Side-chain requirements of a nanobody designed against RsfS

A tryptophan on a strand of RsfS, the ribosomal silencing factor from Petrotogaceae, is the most distinctive residue of the site examined here, which also takes in neighbouring loops and a helical stretch. The binder is a nanobody. All structures and binding outcomes below come from computation, and none has been measured.

Target sequence: MKIKSEEEIFELAKKIYKVIDEKDGINIKVLDMKNSPLLVDYFIIATGNSETHLNAIKEAVVEEFKKNDHQLLYYDRDRITDWIIVDGGSIVVHLFSEKAREFYDLEGLWVESERIKID

Starting nanobody: QVQLVESGGGLVQAGGSLRLSCAASGSIGILLVAGWYRQAPGKQRELVATIKGSGIIDYADSVKGRFTISRDNAKNTVYLQMNSLKPEDTAVYYCRHYYPENWGPSEYWGQGTQVTVSS

Here is the predicted structure of the unmutated complex.
């Protein structure tokens, strides 16, 4: 198994961000989780407007991880969910419906984590 | 696994007060949302109050100003202080907690505690 450097992980996070954006993911946020108690470098959080839209974003994200030889620990395969997770270990992607994003307030839980701007 | 145990229910005269407790035990993760729901005979279960891991609190209009939700993180316990009780508050009260897992939120319910308000 190939271990990626911090720079390589950040570049992968940027690629994942761009894939989500290309699939019209809504309100995409990248949180720097390296100072958190979790063993995660980045959270990437986005909203989809339907189950079909959420699934399309998820599939594109999974494919991007595979293209970059990044082994996933887990990802949701079920078609019915308000909160889809793609767990890449160092990068964890959270895809929400608008209502679920507001209800669970994952971003508020991690208000102290730096939000990273992707150009 | 998480187990939720409710306590504090009982019979009280109108205008009185009760404090419900919901103690969580087991493999407790980071609390996303905790809430109290109630169900009167012949009615649908309704949301009473929520508290999010971020600290954001919401109440049903019917209980605003009378009920207070709070949590004690050290005891993994969520409380519902119910003041100025009315006969229409008579119901079985349930606590519901959400914790993150690899497959999104895991939902747990208590078994319920009866609150009866006599006129």
């Amino acid at each position: 198994m190939k271990i990626k450097s911090e720079e390589e992980i950040f570049e992968l996070a940027k690629k994942i961000y761009k894939v989500i954006d290309e699939k019209d993911g809504i309100n995409i946020k990248v949180l720097d989780m390296k100072n958190s108690p979790l063993l995660v470098d980045y959270f990437i959080i986005a909203t989809g407007n339907s189950e079909t839209h959420l699934n399309a974003i998820k599939e594109a994200v999974v494919e991007e991880f595979k293209k970059n030889d990044h082994q996933l620990l887990y990802y949701d395969r079920d078609r019915i969910t308000d909160w889809i997770i793609v767990d890449g270990g160092s990068i964890v992607v959270h895809l929400f419906s608008e209502k679920a994003r507001e209800f669970y307030d994952l971003e508020g839980l991690w208000v102290e984590s730096e939000r990273i701007k992707i150009d | 696994q998480v187990q939720l145990v409710e306590s504090g229910g009982g019979l009280v005269q109108a205008g009185g007060s009760l404090r419900l407790s919901c103690a969580a035990s087991g493999s407790i993760g980071i609390l996303l949302v905790a809430g109290w729901y109630r169900q009167a005979p012949g009615k649908q279960r309704e949301l009473v109050a929520t508290i999010k891991g971020s600290g954001i609190i919401d109440y049903a209009d019917s209980v605003k100003g009378r009920f207070t939700i709070s949590r004690d993180n050290a005891k993994n316990t969520v409380y519902l202080q119910m003041n100025s009780l009315k006969p229409e508050d008579t119901a079985v009260y349930y606590c519901r907690h959400y914790y993150p897992e690899n497959w999104g939120p895991s939902e747990y319910w208590g078994q319920g505690t009866q609150v009866t308000v006599s006129s």

Residues are numbered sequentially along each chain, without an antibody numbering scheme. All mutations are in the binder, and each variant is built on and compared with the working design, the best so far. Initially this is the starting nanobody, which has no reliably modelled position on the target.

If Ser54→Arg in CDR2 and Asn102→Val in CDR3 are engineered into the binder, the target is predicted to find it a looser partner. Neither version settles into a dependable pose, so contacts cannot explain the decline. Both mutations are dropped.

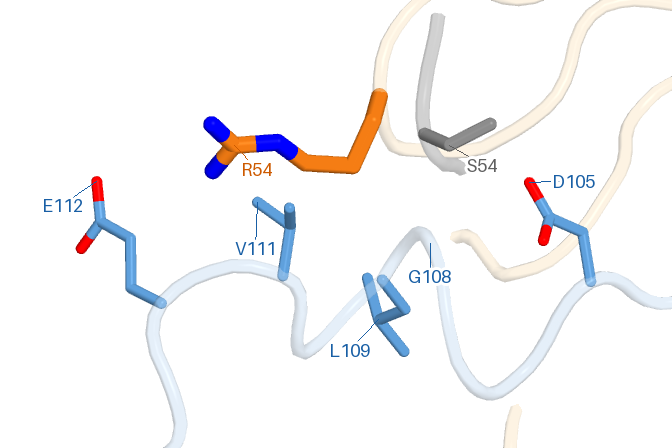
Ser54→Arg near target Asp105, Gly108 and Leu109, with the old side chain gray, the new one orange and target residues blue. Dashes in these pictures mark polar contacts in a single prediction; the discussion ignores those that don't recur across predictions.

With Asn102→Gln and Trp103→Arg included in CDR3, the binder is expected to track the working design closely. Its placement remains uncertain, so exchanging an aromatic ring for a positive charge reveals little about the site. The starting sequence is retained.

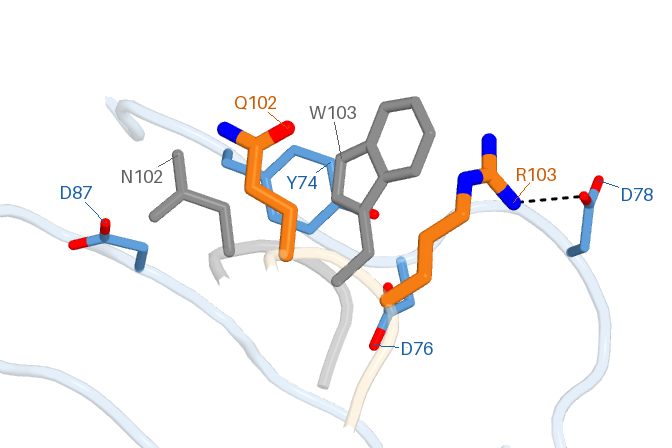
Trp103→Arg and Asn102→Gln with target Tyr74, Asp76, Asp78 and Asp87.

What Ser54→Asp and Tyr98→Glu produce is weaker predicted binding. They add negative charge to CDR2 and CDR3, which may suit an acidic target poorly, but no trustworthy pose supports that inference. Neither is kept.

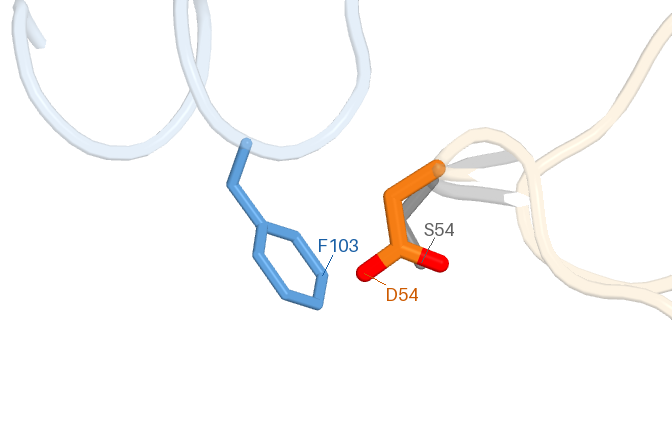
Ser54→Asp near target Phe103, with the old binder laid onto the new pose.

Ser54→Glu with Pro105→Ala in CDR3 is expected to weaken the complex. The pair adds a charge and relaxes the loop backbone, but the binder still lacks a defined position and the cause is unresolved. The working design is unchanged.

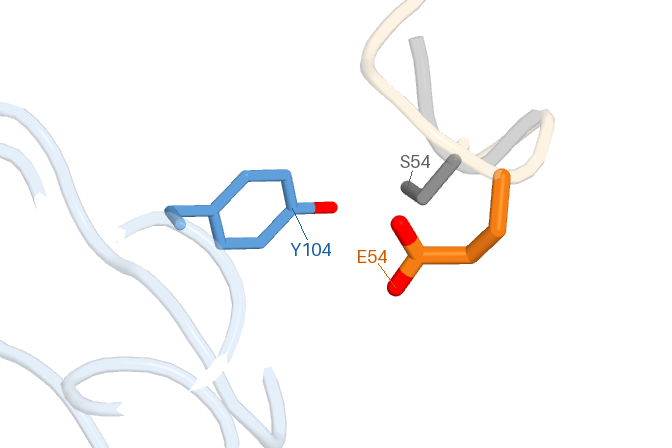
Ser54→Glu near target Tyr104, with the old binder laid onto the new pose.

Judged against the working design, Ile56→Arg in CDR2 and Tyr98→Trp in CDR3 confer greatly improved predicted binding. A well-defined pose now appears, in which binder Arg56 forms a salt bridge with target Glu102 and binder Trp98 lies against target Phe103 and Tyr104. Charge pairing and a broader aromatic surface both plausibly suit this helix, although their shares cannot be separated. This variant becomes the working design.

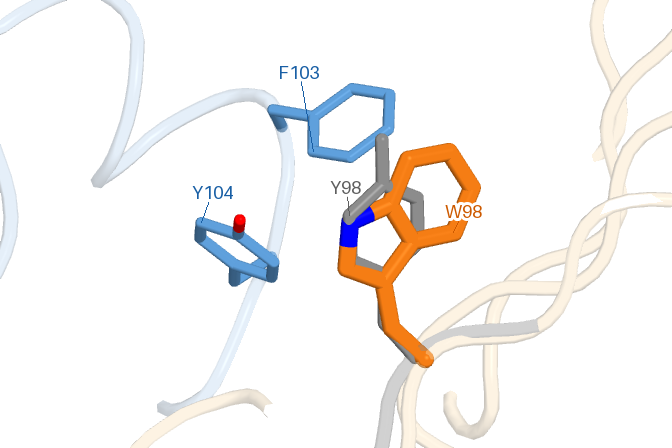
Tyr98→Trp with target Phe103 and Tyr104.

For Arg56→His with Trp103→Tyr, the computed outcome is negative for binding. Binder His56 loses the salt bridge and only grazes target Asp105. Binder Trp103 lies against target Leu38, Val40, Phe43, Ile85, Asp87 and Val92, and hydrogen-bonds to Asp87. Tyrosine keeps that bond and the Ile85 contact, but meets target Tyr74 in place of the other hydrophobic residues. Either loss could account for the decline, and the variant is set aside.

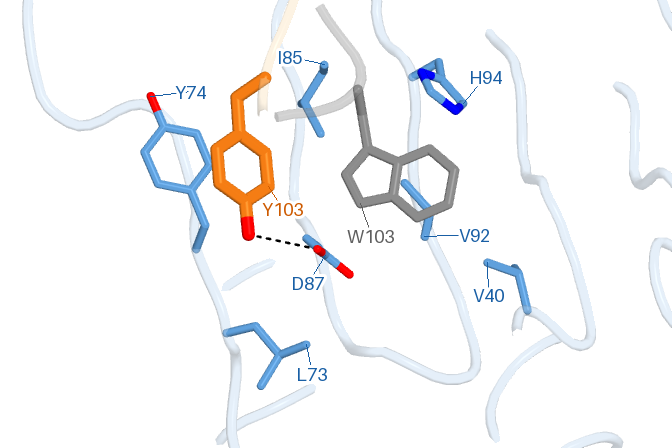
Trp103→Tyr with target Val40, Tyr74, Ile85, Asp87 and Val92.

If Leu32→Glu in CDR1 and Lys52→Thr in CDR2 are introduced, the target is predicted to find the binder a much looser partner. In the working design, binder Leu32 rests on target Trp83 and binder Lys52 on target Phe103; the variant has no reliable pose. A carboxylate probably suits the indole surface poorly, and threonine lacks lysine's reach. Both original residues stay.

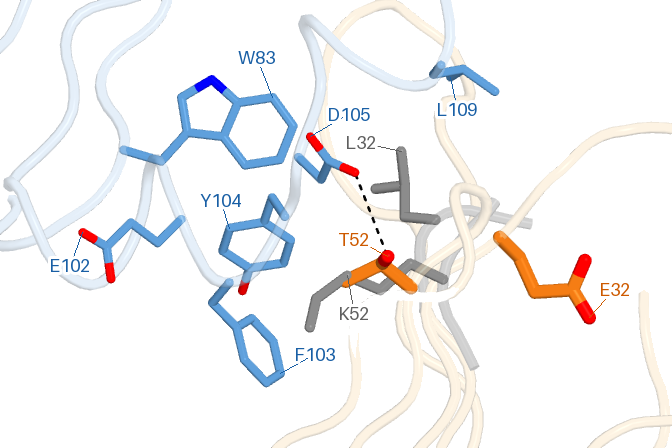
Leu32→Glu and Lys52→Thr with target Trp83, Glu102, Phe103 and Tyr104.

As long as it carries Val33→Ala in CDR1 and Arg56→Leu, the binder is expected to fall far short of the working design. Binder Val33 ordinarily nestles against target Phe103 and Tyr104. Alanine offers those rings less surface, while leucine cannot pair with target Glu102. The pose becomes indeterminate, and the pair is discarded.

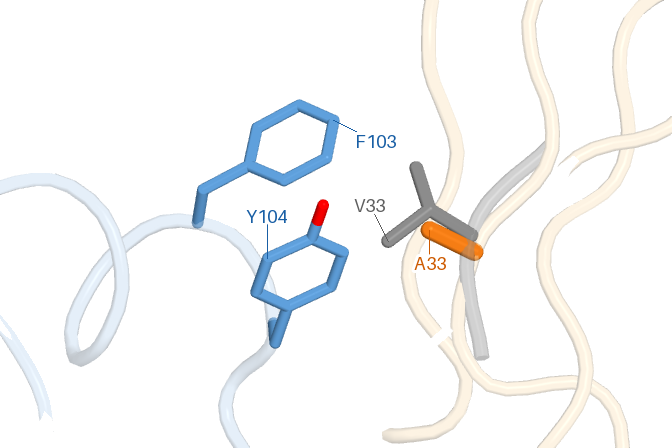
Val33→Ala with target Phe103 and Tyr104.

Val33→Ile and Pro105→Gly produce much weaker predicted binding, with no dependable placement. Isoleucine may crowd target Phe103 and Tyr104, where valine fits. Glycine removes the ring that binder Pro105 sets against target Trp83 and Tyr104, and may also loosen CDR3. Neither mutation is carried forward.

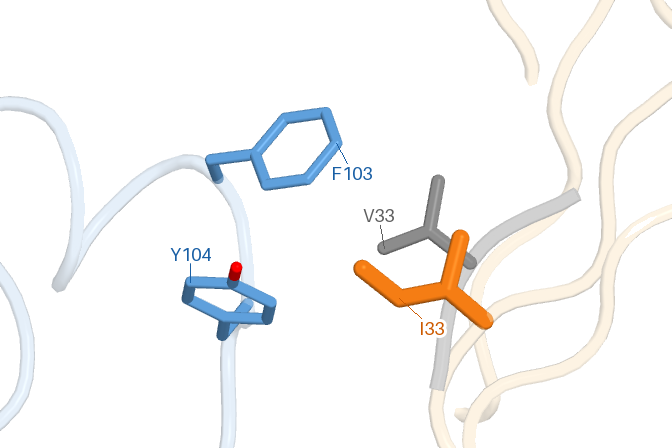
Val33→Ile with target Phe103 and Tyr104.

Ile30→Met in CDR1 with Ser54→Val is expected to weaken the complex greatly. Binder Ile30 contacts target Leu109 and Trp110, while binder Ser54 hydrogen-bonds to target Asp105 and sits close to Gly108. Valine has no hydroxyl for that bond, and flexible methionine may fit less well than branched isoleucine. The variant cannot be placed with confidence and is rejected.

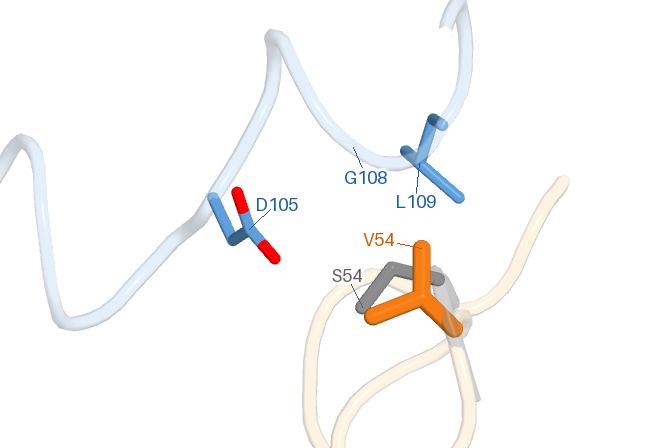
Ser54→Val with target Asp105, Gly108 and Leu109.

Relative to the working design, Ser54→Gly and Arg56→Pro confer sharply diminished predicted binding. Together they remove the side chains that bond to target Asp105 and Glu102, and both alter the backbone preferences of CDR2. These changes could explain why the pose is lost. The working design stands.

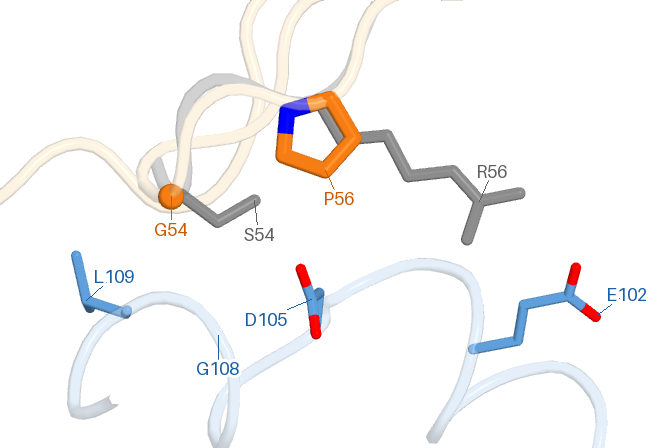
Ser54→Gly and Arg56→Pro with target Glu102, Asp105, Gly108 and Leu109.

For Ile30→Leu with Val33→Met, the computed outcome is strongly negative for binding. Both CDR1 positions remain hydrophobic, yet no clear pose survives and the pair is dropped. Shape may therefore matter against target Leu109 and Trp110, or against Phe103 and Tyr104. Smaller and larger replacements for binder Val33 have fared poorly, though always alongside another mutation.

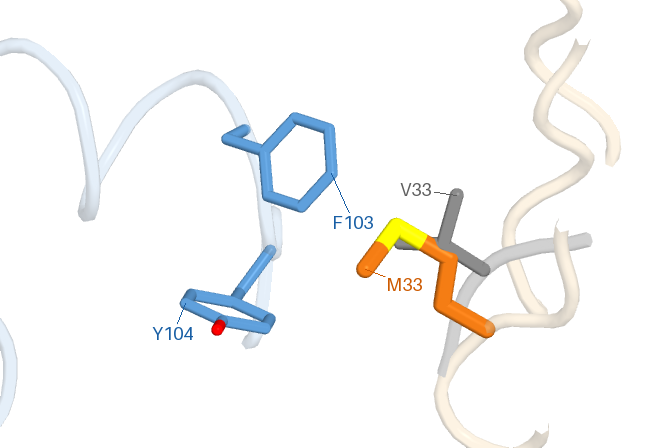
Val33→Met with target Phe103 and Tyr104.

If Ser54→Asn and Trp103→Leu are built in, the target is predicted to find the binder a far looser partner, and the pose is again uncertain. Leucine can neither cover the hydrophobic patch as tryptophan does nor donate a hydrogen bond to target Asp87. Asparagine is polar but may be too bulky beside target Gly108. Neither is retained.

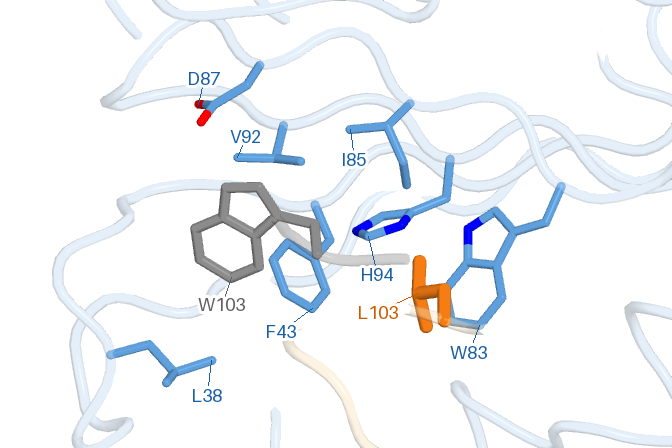
Trp103→Leu with target Leu38, Phe43, Ile85, Asp87 and Val92, with the variant laid onto the earlier design's pose.

With Ile57→Thr in CDR2 and Pro100→Leu in CDR3, the binder is expected to outbind the working design by a wide margin. Binder Pro100 makes no persistent target contact, whereas leucine reaches target Trp83 and Leu106. Binder position 57 has no consistent contact with either side chain. Elsewhere, binder Ile30 gains contact with target Leu38, and binder Lys52 gains a hydrogen bond to the backbone of target Phe103. Added hydrophobic burial is a plausible explanation, but an indirect contribution from threonine cannot be excluded. Both mutations enter the working design.

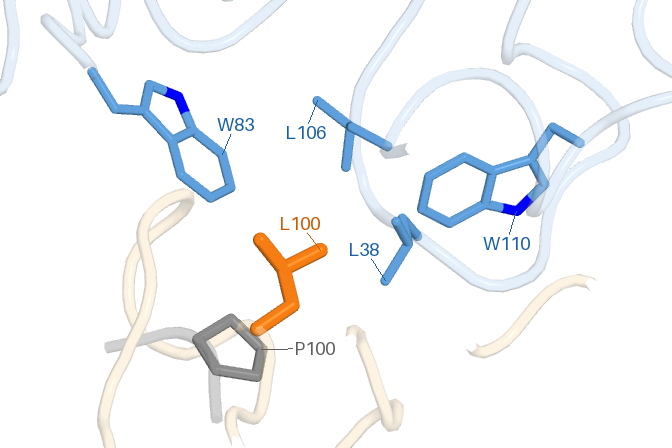
Pro100→Leu with target Leu38, Trp83, Leu106 and Trp110.

What Trp98→Tyr and Trp103→Tyr produce is much weaker predicted binding. Binder Tyr98 still meets target Phe103 and Tyr104. Binder Tyr103 touches target Tyr74 and Asp87, but gives up Leu38, Val40, Phe43, Val92 and the hydrogen bond to Asp87. Binder Ile30 also loses target Leu38, and binder Leu100 loses target Leu106. The smaller rings appear to seat the binder less fully, and both tryptophans stay.

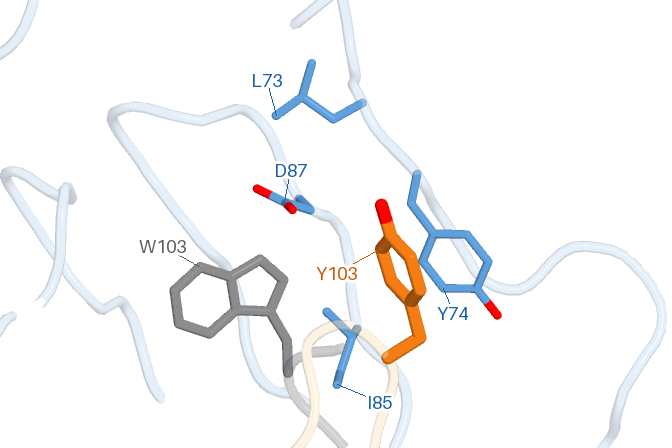
Trp103→Tyr with target Leu73, Tyr74, Ile85 and Asp87, with the old binder laid onto the new pose.

Gly53→Leu in CDR2 with Leu100→Met is expected to weaken the complex greatly. Binder Gly53 just brushes target Leu109 and may leave no room for a side chain, while methionine may fit target Trp83 and Leu106 less snugly than leucine. The variant has no reliable pose to distinguish these causes, and it is not adopted.

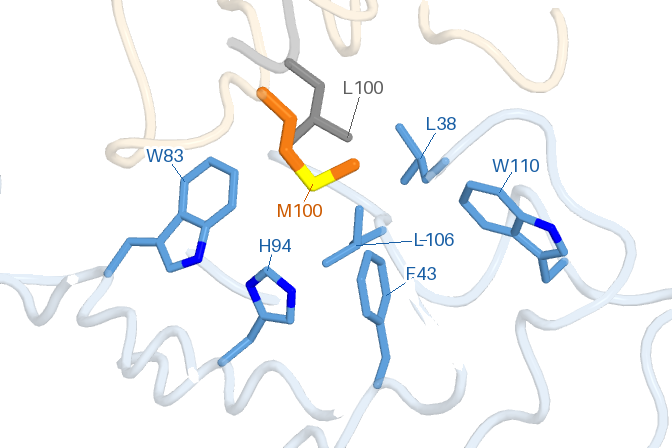
Leu100→Met with target Leu38, Phe43, Trp83, His94, Leu106 and Trp110.

The best design overall carries Ile56→Arg, Ile57→Thr, Tyr98→Trp and Pro100→Leu. It has a confidently modelled interface and is predicted to bind far better than the starting nanobody.

Final sequence: QVQLVESGGGLVQAGGSLRLSCAASGSIGILLVAGWYRQAPGKQRELVATIKGSGRTDYADSVKGRFTISRDNAKNTVYLQMNSLKPEDTAVYYCRHWYLENWGPSEYWGQGTQVTVSS

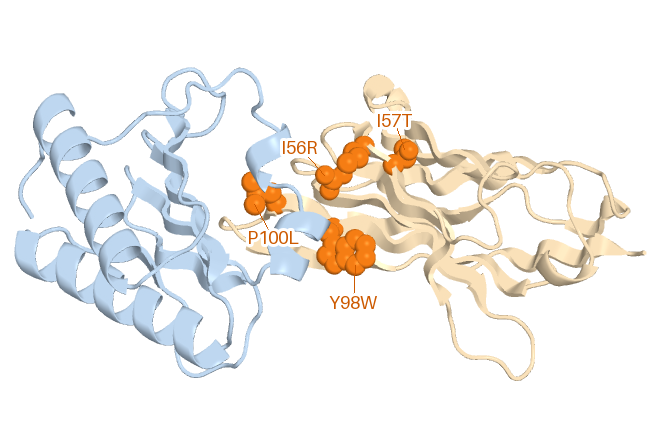
The whole final complex, with the target pale blue, the binder pale orange and side chains that differ from the start as orange spheres.

The predictions favor a closely fitted hydrophobic core. Binder Trp103 covers target Leu38, Val40, Phe43 and Val92 while hydrogen-bonding to Asp87, and binder Trp98 and Val33 meet target Phe103 and Tyr104. Binder Leu32, Leu100 and Pro105 gather around target Trp83, and binder Ile30 lies against target Leu38 and Leu109.

In CDR2, the predictions favor polar side chains matched to the target: Arg56 for the charge and backbone of target Glu102, Lys52 for the backbone of target Phe103, and a small hydroxyl at position 54 for target Asp105. Binder Asp58 remains near the like charge of target Glu102, a possible liability that is untested. Because mutations come in pairs, single-position preferences remain inferences. Within that limit, the predictions argue against shrinking either tryptophan, resizing Val33, placing charge against target Trp83, adding bulk at binder positions 53 and 54, or removing the positive charge at 56.